# Mutating a nanobody against an F420 reductase

The target is a bacterial NADPH-dependent F420 reductase, or possibly one domain of it: MRIGILGCGHIGKTLVRTLSAAGHEVKVANSRGPETIPSDVLSSGGRAVNVEEAVKDVEALILSIPLNRIPNVAPMIASVPSDTVIIDTSNYYPARDNKIDAIEAGKVESVWVSEQLSRPIAKA

The starting binder is a nanobody of 116 residues: QVQLQESGGGLVQPGGSLRLSCAASGDVSSILVIGWYRQSPGKQRELVATITRSGRTNHVYSVKGRFTISRENAKNAWYLQMNSLKPEDTGVYYCHAALEGFERSWGQGTQVTVSS

Structure prediction before any mutation:
Amino acid sequence: MRIGILGCGHIGKTLVRTLSAAGHEVKVANSRGPETIPSDVLSSGGRAVNVEEAVKDVEALILSIPLNRIPNVAPMIASVPSDTVIIDTSNYYPARDNKIDAIEAGKVESVWVSEQLSRPIAKA
Amino acid sequence: QVQLQESGGGLVQPGGSLRLSCAASGDVSSILVIGWYRQSPGKQRELVATITRSGRTNHVYSVKGRFTISRENAKNAWYLQMNSLKPEDTGVYYCHAALEGFERSWGQGTQVTVSS
């Protein structure tokens, strides 16, 4: 399966390693550029790429960024085909990543993410 | 930091045209994608069109064929050409920059009113 990953924190690194080891074609982008991704992350395969390339020609796109950054990436994924599965692994950490008023008021996180991206998402 | 300033909004009859402009200043080399958003009365702000650093464009279905996002080659300026305007296109249009670091910047917005 062709898989793109946005974000290369703890969860993102684990996903690159495990999905590449399982034989998937993995592309990963972080916030600072592909040169900042350590080579040991790619030890089981995968490629470090820029964001534009990470979202291109993928069957699944995995979001592994702070939840409060989801709105900022919506334009970056706008050209992703509607049949590409968007998987959200982002966790809500308001103490670290600031509160999101709608979620504090009771909105389900996956609904909020889907609204920010204007498309269905799968929560992992 | 990136600062964005929109212009070109106004009042127009259905079927008319407007061209919105977005000028960027500051750390413009950090811009990865320029987008136009709109906010209709009582609704959430929604993405309308995007253009990447490489020039690749995307338009949402409701405006495809009517709106065109473009970039001015020699300037840090982007445009949204809006043709065949409908009353449902009424709203505040915002220029948005998706930046390195998964950051973003917003313009102040420009009002577009399509009166029927």
């Amino acid at each position: 399966m062709r898989i793109g990953i946005l974000g290369c924190g703890h969860i993102g690194k684990t996903l690159v390693r495990t999905l590449s080891a399982a034989g998937h074609e993995v592309k990963v982008a972080n916030s600072r550029g592909p040169e900042t991704i350590p080579s040991d992350v790619l030890s089981s395969g995968g490629r470090a790429v820029n964001v534009e390339e990470a979202v291109k020609d993928v069957e699944a796109l995995i979001l592994s960024i702070p939840l409060n950054r989801i709105p900022n990436v919506a334009p970056m994924i706008a050209s992703v085909p509607s049949d590409t599965v968007i998987i959200d692994t982002s966790n809500y950490y308001p103490a670290r990543d600031n509160k999101i008023d709608a979620i504090e008021a009771g909105k389900v996180e996956s609904v909020w993410v889907s609204e920010q991206l204007s498309r269905p998402i799968a929560k992992a | 930091q990136v600062q964005l300033q929109e212009s070109g909004g106004g009042l127009v009859q259905p079927g008319g045209s407007l061209r919105l402009s977005c000028a960027a200043s500051g750390d413009v080399s950090s811009i990865l994608v320029i987008g136009w958003y709109r906010q209709s009365p009582g609704k959430q702000r929604e993405l309308v069109a995007t253009i990447t650093r490489s020039g690749r464009t995307n338009h949402v279905y409701s405006v495809k064929g009517r709106f065109t996002i473009s970039r001015e080659n020699a300037k840090n300026a982007w445009y949204l050409q809006m043709n065949s305007l409908k009353p449902e296109d009424t709203g505040v249009y915002y220029c948005h920059a998706a930046l390195e670091g998964f950051e973003r910047s917003w313009g102040q917005g420009t009002q577009v009113t399509v009166s029927s």

The site is largely helical, with the target's Val51, Glu52 and much of the stretch from Arg69 to Ser79 bordered by loop residues such as Asn30, Ser31 and Ile65. The nanobody meets it mainly through CDR2 and CDR3, two of its three binding loops. Numbering runs sequentially along each chain, without an antibody scheme.

All structures and outcomes here are computed, and none has been measured. Each mutant is built from and compared with the best nanobody so far, the working design.

1. What does mutating threonine 52 to asparagine do? In CDR2, Thr52 hydrogen-bonds to and packs against the target's Glu52. Result: The mutant is predicted to bind more weakly. Asn52 hardly reaches the glutamate, and the binder's Ser54 also loses its hydrogen bond there. Asparagine probably holds its polar group at a less suitable reach.

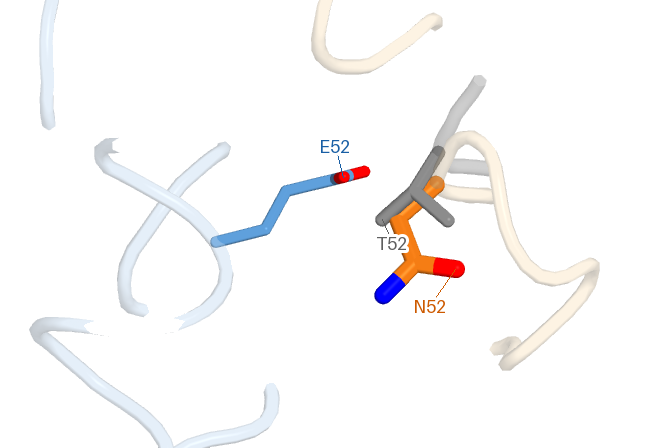
Threonine 52 to asparagine beside the target's Glu52, with the old side chain gray, the new one orange and the target blue. Throughout, dashed lines are the polar contacts of just the one model drawn; some don't hold up in repeat predictions, and the text doesn't count them.

2. What about phenylalanine 102 to glutamate with glutamate 103 to glutamine? In CDR3, Phe102 rests against the target's Asn30, Ser31, Ile65, Val73 and Met76, while Glu103 forms a salt bridge with its Arg69. Result: The pair is expected to reduce affinity sharply. No reliable binding position emerges. Putting a charge among greasy residues and removing a salt bridge could each be costly.

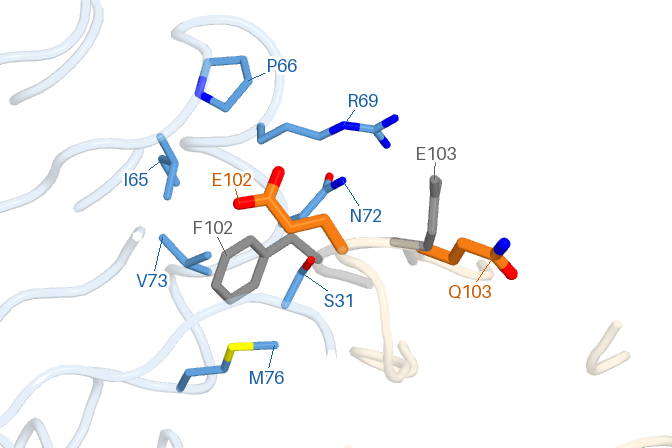
Phenylalanine 102 to glutamate and glutamate 103 to glutamine, overlaid on the earlier pose near the target's Ile65, Arg69 and Val73.

3. How does asparagine 58 to threonine fare? This CDR2 residue touches the target's Ala78 and Ser79 and hydrogen-bonds to the Ala78 backbone. Result: The mutant is predicted to bind more tightly and becomes the working design. Thr58 keeps the packing without that hydrogen bond, so its compact, branched shape may simply fit the helix better.

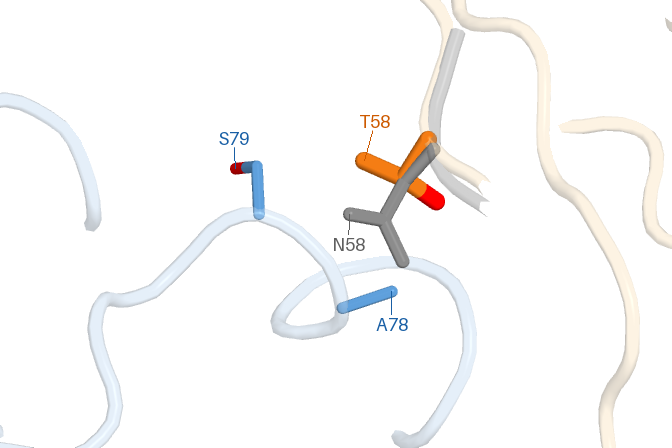
Asparagine 58 to threonine beside the target's Ala78 and Ser79.

4. What follows from serine 54 to glutamine plus alanine 98 to glutamine? Ser54 hydrogen-bonds to the target's Glu52, and Ala98 in CDR3 lies against its Pro75 and Met76. Result: This is expected to be a much weaker binder. The model cannot place it confidently. A longer side chain at 54 or a polar one at 98 could be responsible.

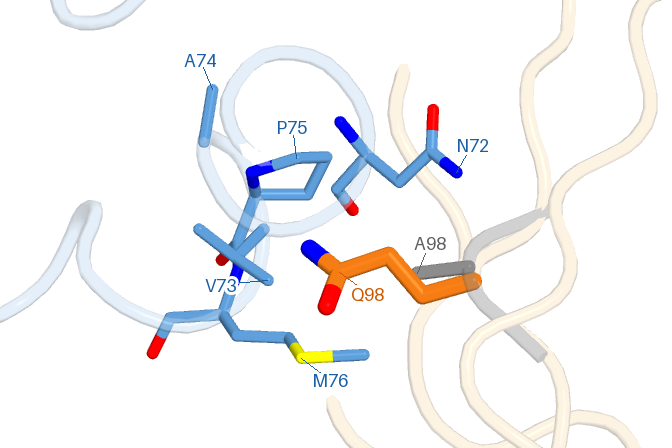
Alanine 98 to glutamine, overlaid on the earlier pose near the target's Val73, Pro75 and Met76.

5. And alanine 98 to phenylalanine? The alanine offers only a methyl group to the target's Pro75 and Met76. Result: Predicted affinity is about the same, and the mutation is set aside. Phe98 reaches the target's Asn72, Val73 and Met76, but the binder's Phe102 lets go of Val73 and Met76. One ring seems to take over the other's contacts.

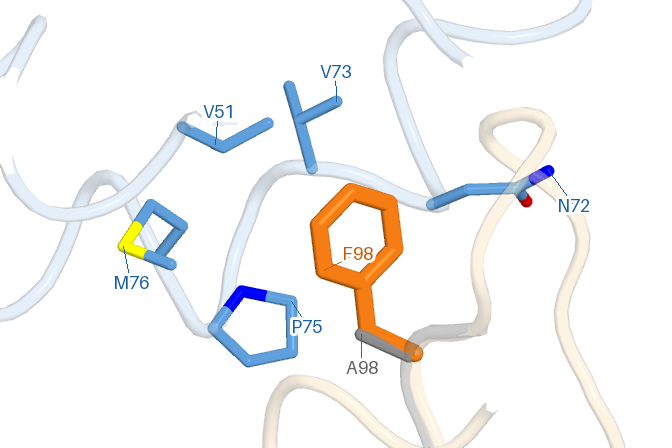
Alanine 98 to phenylalanine among the target's Asn72, Val73, Pro75 and Met76.

6. What happens with arginine 56 to histidine and phenylalanine 102 to serine? Arg56 in CDR2 now hydrogen-bonds to the target's Ser79, and Phe102 covers the patch around its Ile65 and Val73. Result: The mutant is predicted to bind far more weakly. Its placement is too uncertain to interpret. Losing the ring is a plausible cause, although the histidine may contribute.

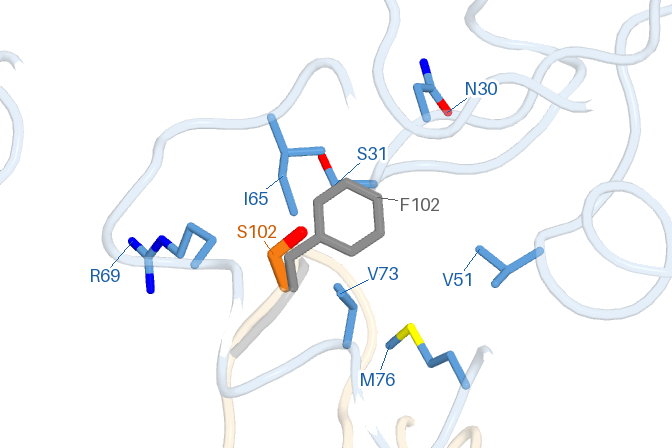
Phenylalanine 102 to serine, overlaid on the earlier pose near the target's Ser31, Ile65 and Val73.

7. What does threonine 58 to valine do? Thr58 sits against the target's Ala78 and Ser79, and valine swaps its hydroxyl for a methyl. Result: The mutation is expected to reduce affinity. The packing persists and CDR3 gains backbone hydrogen bonds to the target's Arg69, but the binder's Arg56 loses its bond to Ser79. Position 58 may suit some polarity as well as a branched shape.

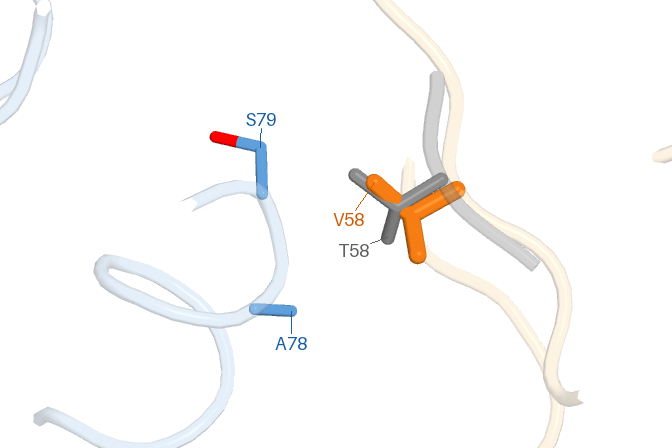
Threonine 58 to valine beside the target's Ala78 and Ser79.

8. How about threonine 52 to histidine? The threonine both touches and hydrogen-bonds to the target's Glu52. Result: A much weaker binder is expected. His52 keeps the touch but loses the bond, and the binder's Thr58 comes away from the target's Ala78. As with asparagine, a larger side chain appears to disturb how CDR2 sits.

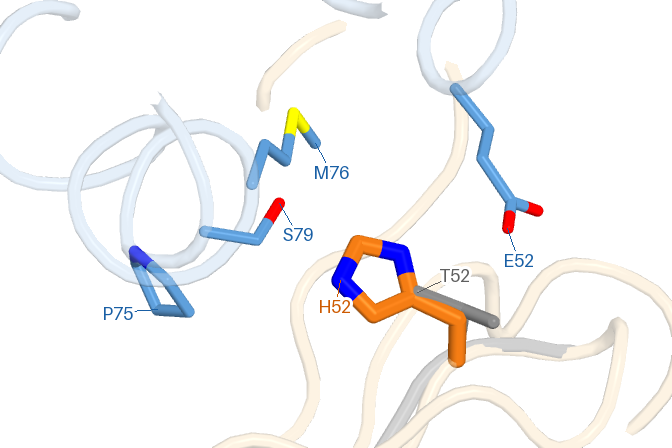
Threonine 52 to histidine near the target's Glu52, Met76 and Ser79.

9. What comes of glycine 101 to alanine? Gly101 in CDR3 makes a backbone-to-backbone hydrogen bond with the target's Ser31. Result: The mutant is predicted to bind more weakly. Ala101 keeps the bond and adds packing on Ser31, while the binder's Arg56 loses its bond to the target's Ser79. The local contacts do not explain the drop, though the loop may benefit from glycine's flexibility.

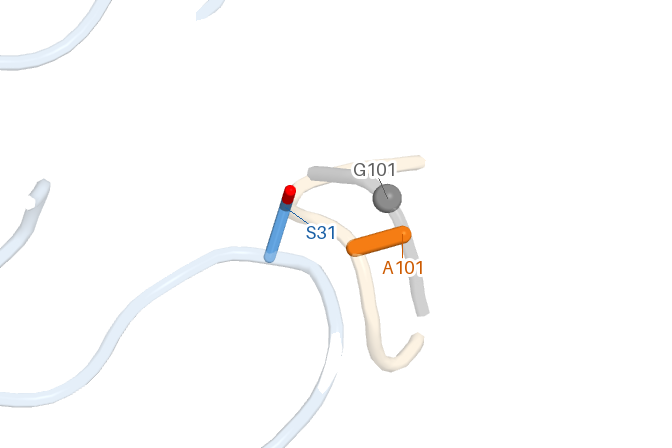
Glycine 101 to alanine beside the target's Ser31.

10. What about leucine 99 to arginine? This CDR3 leucine only grazes the target's Met76. Result: Affinity is expected to stay essentially unchanged, so Leu99 is retained. Arg99 is just as peripheral, which probably explains why so different a side chain matters so little.

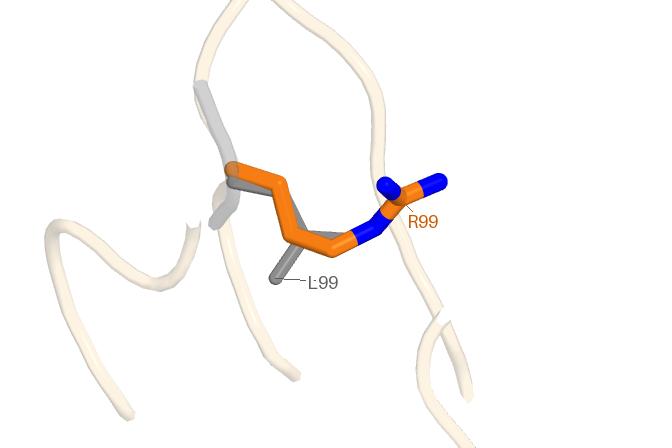
Leucine 99 to arginine, with no target residue close enough to draw.

11. How do threonine 52 to serine and alanine 98 to asparagine fare together? Thr52 engages the target's Glu52, and Ala98 its Pro75 and Met76. Result: The mutations are expected to reduce affinity greatly. No trustworthy complex is predicted. This echoes mutant 4, which also put an amide against the greasy helix, but neither isolates position 98.

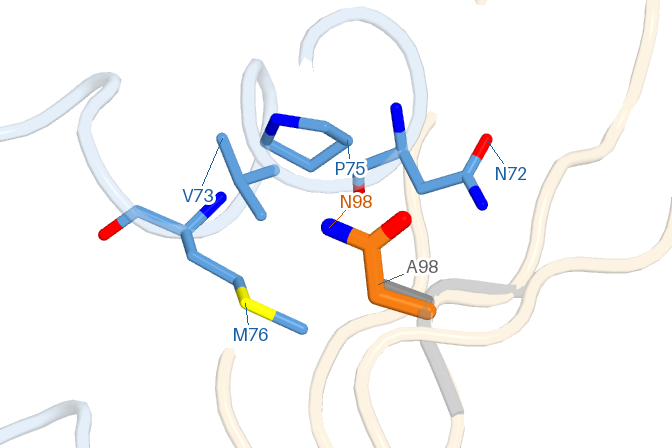
Alanine 98 to asparagine, overlaid on the earlier pose near the target's Val73, Pro75 and Met76.

12. What follows from threonine 50 to phenylalanine with arginine 104 to isoleucine? Thr50 in CDR2 rests on the target's Pro75, and Arg104 in CDR3 touches and hydrogen-bonds to its Asn72. Result: The mutant is predicted to bind much more weakly. The model finds no convincing way to dock it. The ring may crowd the proline, and isoleucine's side chain cannot hydrogen-bond.

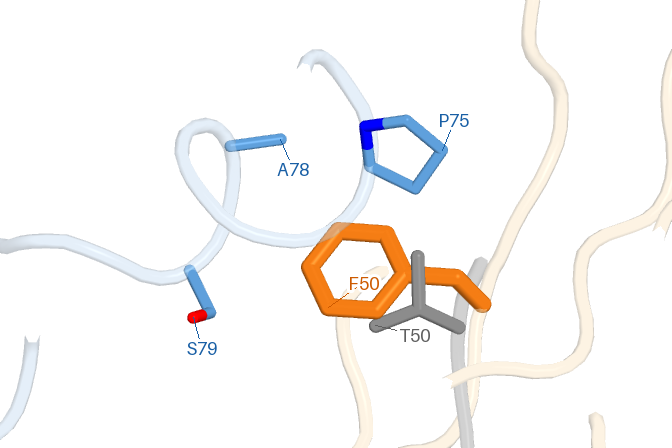
Threonine 50 to phenylalanine near the target's Pro75, Ala78 and Ser79.

13. And glycine 101 to leucine with glutamate 103 to leucine? These residues supply the backbone bond to the target's Ser31 and the salt bridge to its Arg69. Result: This is expected to be a far weaker binder. Leu101 makes backbone hydrogen bonds to both and touches the target's Arg32, but Leu103 merely leans on Arg69. The lost charge pair, a stiffer loop or both may be responsible.

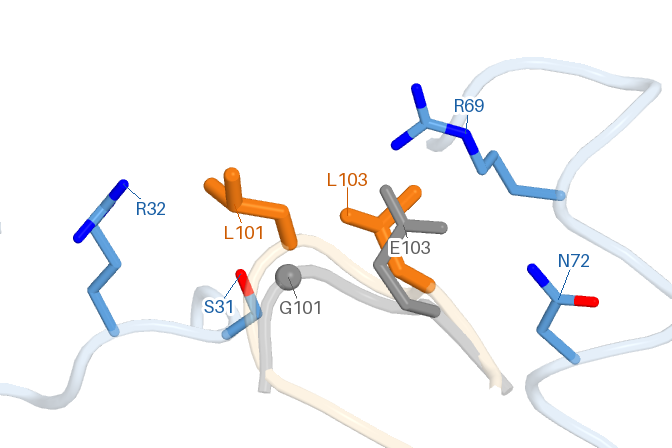
Glycine 101 to leucine and glutamate 103 to leucine near the target's Ser31, Arg32 and Arg69.

14. What does valine 33 to alanine do? Val33 in CDR1 presses against the target's Pro75 and Met76. Result: The mutation is expected to enhance affinity and joins the working design. Ala33 keeps both contacts, and the binder's Leu32 and His96 reach the target's Met76 and Asn72, respectively, while its Tyr37 leaves Pro75. At the target's Glu52, a salt bridge from the binder's Arg53 replaces the hydrogen bonds from Thr52 and Ser54. The smaller side chain may let the nanobody settle differently on the helix.

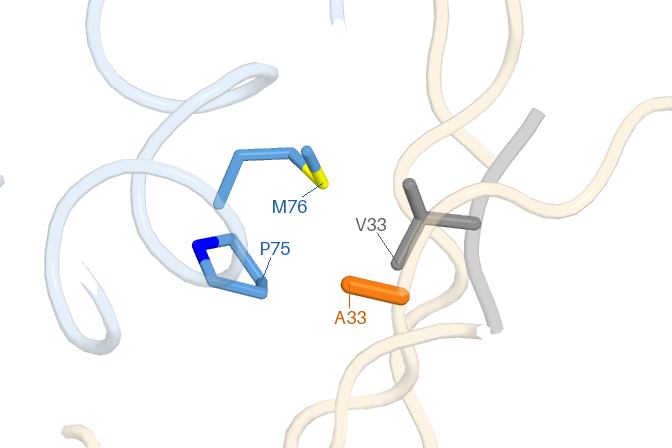
Valine 33 to alanine beside the target's Pro75 and Met76.

15. How about leucine 32 to proline? This CDR1 leucine now touches the target's Val51 and Met76. Result: Binding is predicted to be much weaker. Pro32 keeps Met76 but trades Val51 for the target's Glu52. Proline's shorter reach and rigid backbone could both hurt.

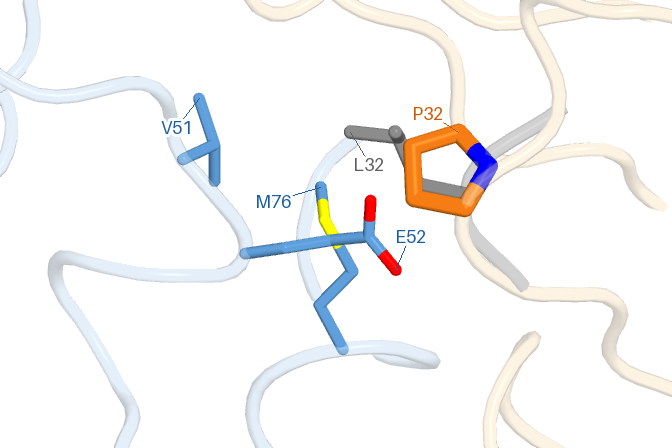
Leucine 32 to proline near the target's Val51, Glu52 and Met76.

16. What happens with alanine 98 to phenylalanine and phenylalanine 102 to tryptophan? Ala98 now touches only the target's Pro75, while Phe102 sits in a pocket lined by its Leu6, Gly7, Asn30, Ser31, Val51, Ile65 and Val73. Result: The mutant is expected to be a stronger binder and becomes the working design. Trp102 occupies much the same pocket and adds packing on the target's Arg69, while Phe98 covers its Asn72, Val73 and Met76. The binder's Thr52 regains its hydrogen bond to the target's Glu52 as the Arg53 salt bridge goes. The rings may fill the site better together; Phe98 alone was neutral in an earlier design, and Trp102 is untested alone.

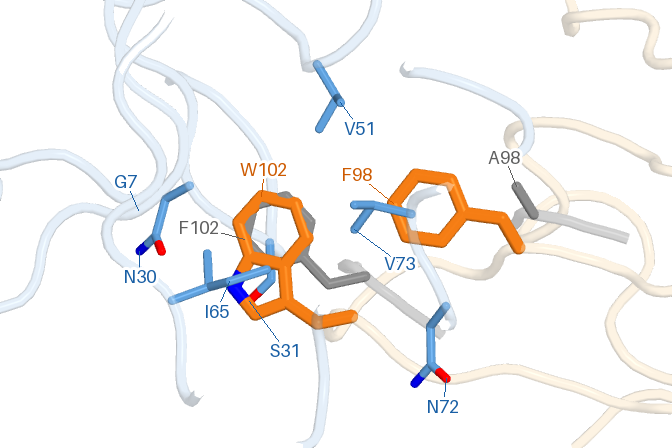
Alanine 98 to phenylalanine and phenylalanine 102 to tryptophan among the target's Asn30, Val51, Ile65 and Val73.

17. What comes of phenylalanine 98 to methionine with arginine 104 to leucine? Phe98 covers the target's Asn72, Val73 and Met76, and Arg104 hydrogen-bonds to Asn72. Result: The pair is expected to reduce affinity. Met98 loses Asn72, Leu104 touches it without bonding, and the binder's Thr58 slips off the target's Ser79. A looser hold on Asn72 could involve either mutation.

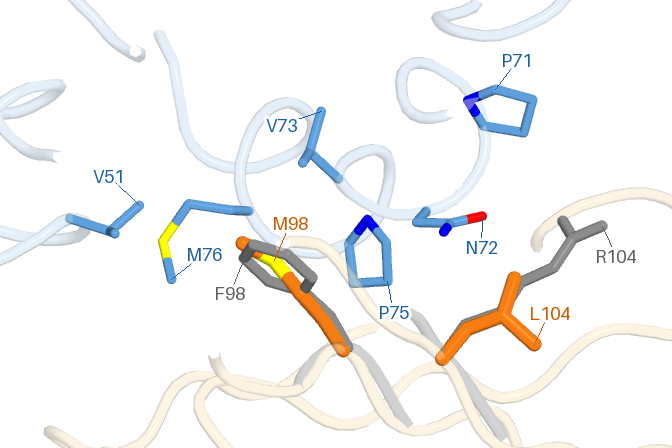
Phenylalanine 98 to methionine and arginine 104 to leucine near the target's Asn72, Val73 and Met76.

18. What does arginine 104 to threonine do? Arg104 both lies against and hydrogen-bonds to the target's Asn72. Result: The mutant is predicted to bind more weakly. Thr104 keeps only the packing, and the binder's Ala33 loses the target's Pro75. Threonine is polar but probably too short to make arginine's bond.

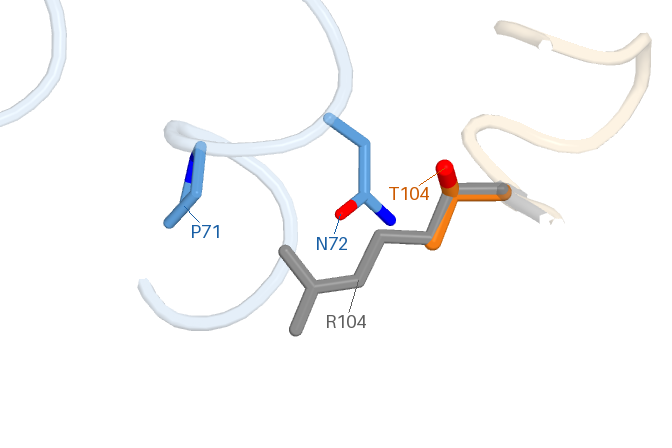
Arginine 104 to threonine beside the target's Pro71 and Asn72.

The best design overall is mutant 16, which carries valine 33 to alanine, asparagine 58 to threonine, alanine 98 to phenylalanine and phenylalanine 102 to tryptophan. Its interface is confidently modelled, and it is predicted to bind far more tightly than the starting nanobody.

Its sequence is: QVQLQESGGGLVQPGGSLRLSCAASGDVSSILAIGWYRQSPGKQRELVATITRSGRTTHVYSVKGRFTISRENAKNAWYLQMNSLKPEDTGVYYCHAFLEGWERSWGQGTQVTVSS

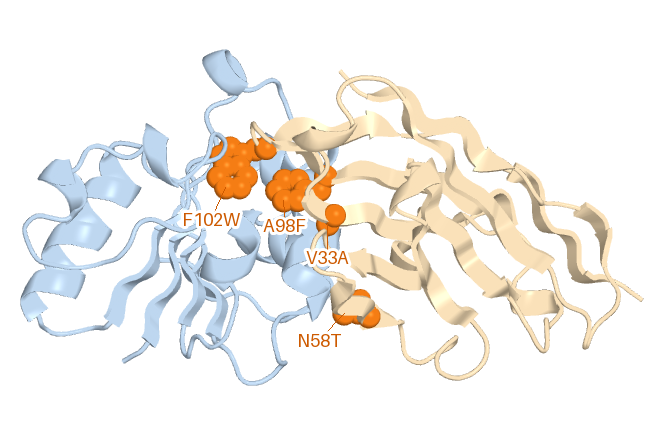
The final complex, with the target pale blue, the binder pale orange and side chains that differ from the start as orange spheres.

So what does this target want? The predictions favor a large aromatic at binder position 102, in the pocket around the target's Val51, Ile65 and Val73, paired with phenylalanine at 98. Around them, they favor a flexible Gly101, an acidic Glu103 facing the target's Arg69, and a long hydrogen-bond donor, Arg104, facing its Asn72. Compact side chains do best elsewhere: alanine at 33 against the target's Pro75, threonine at 52 by its Glu52, and threonine at 58 by its Ala78 and Ser79.

The predictions disfavor larger residues at binder position 52, valine at 58 and proline at 32. Polar replacements at 98 or 102, an uncharged residue at 103 and a ring at 50 also look risky, although each was tried only alongside another mutation.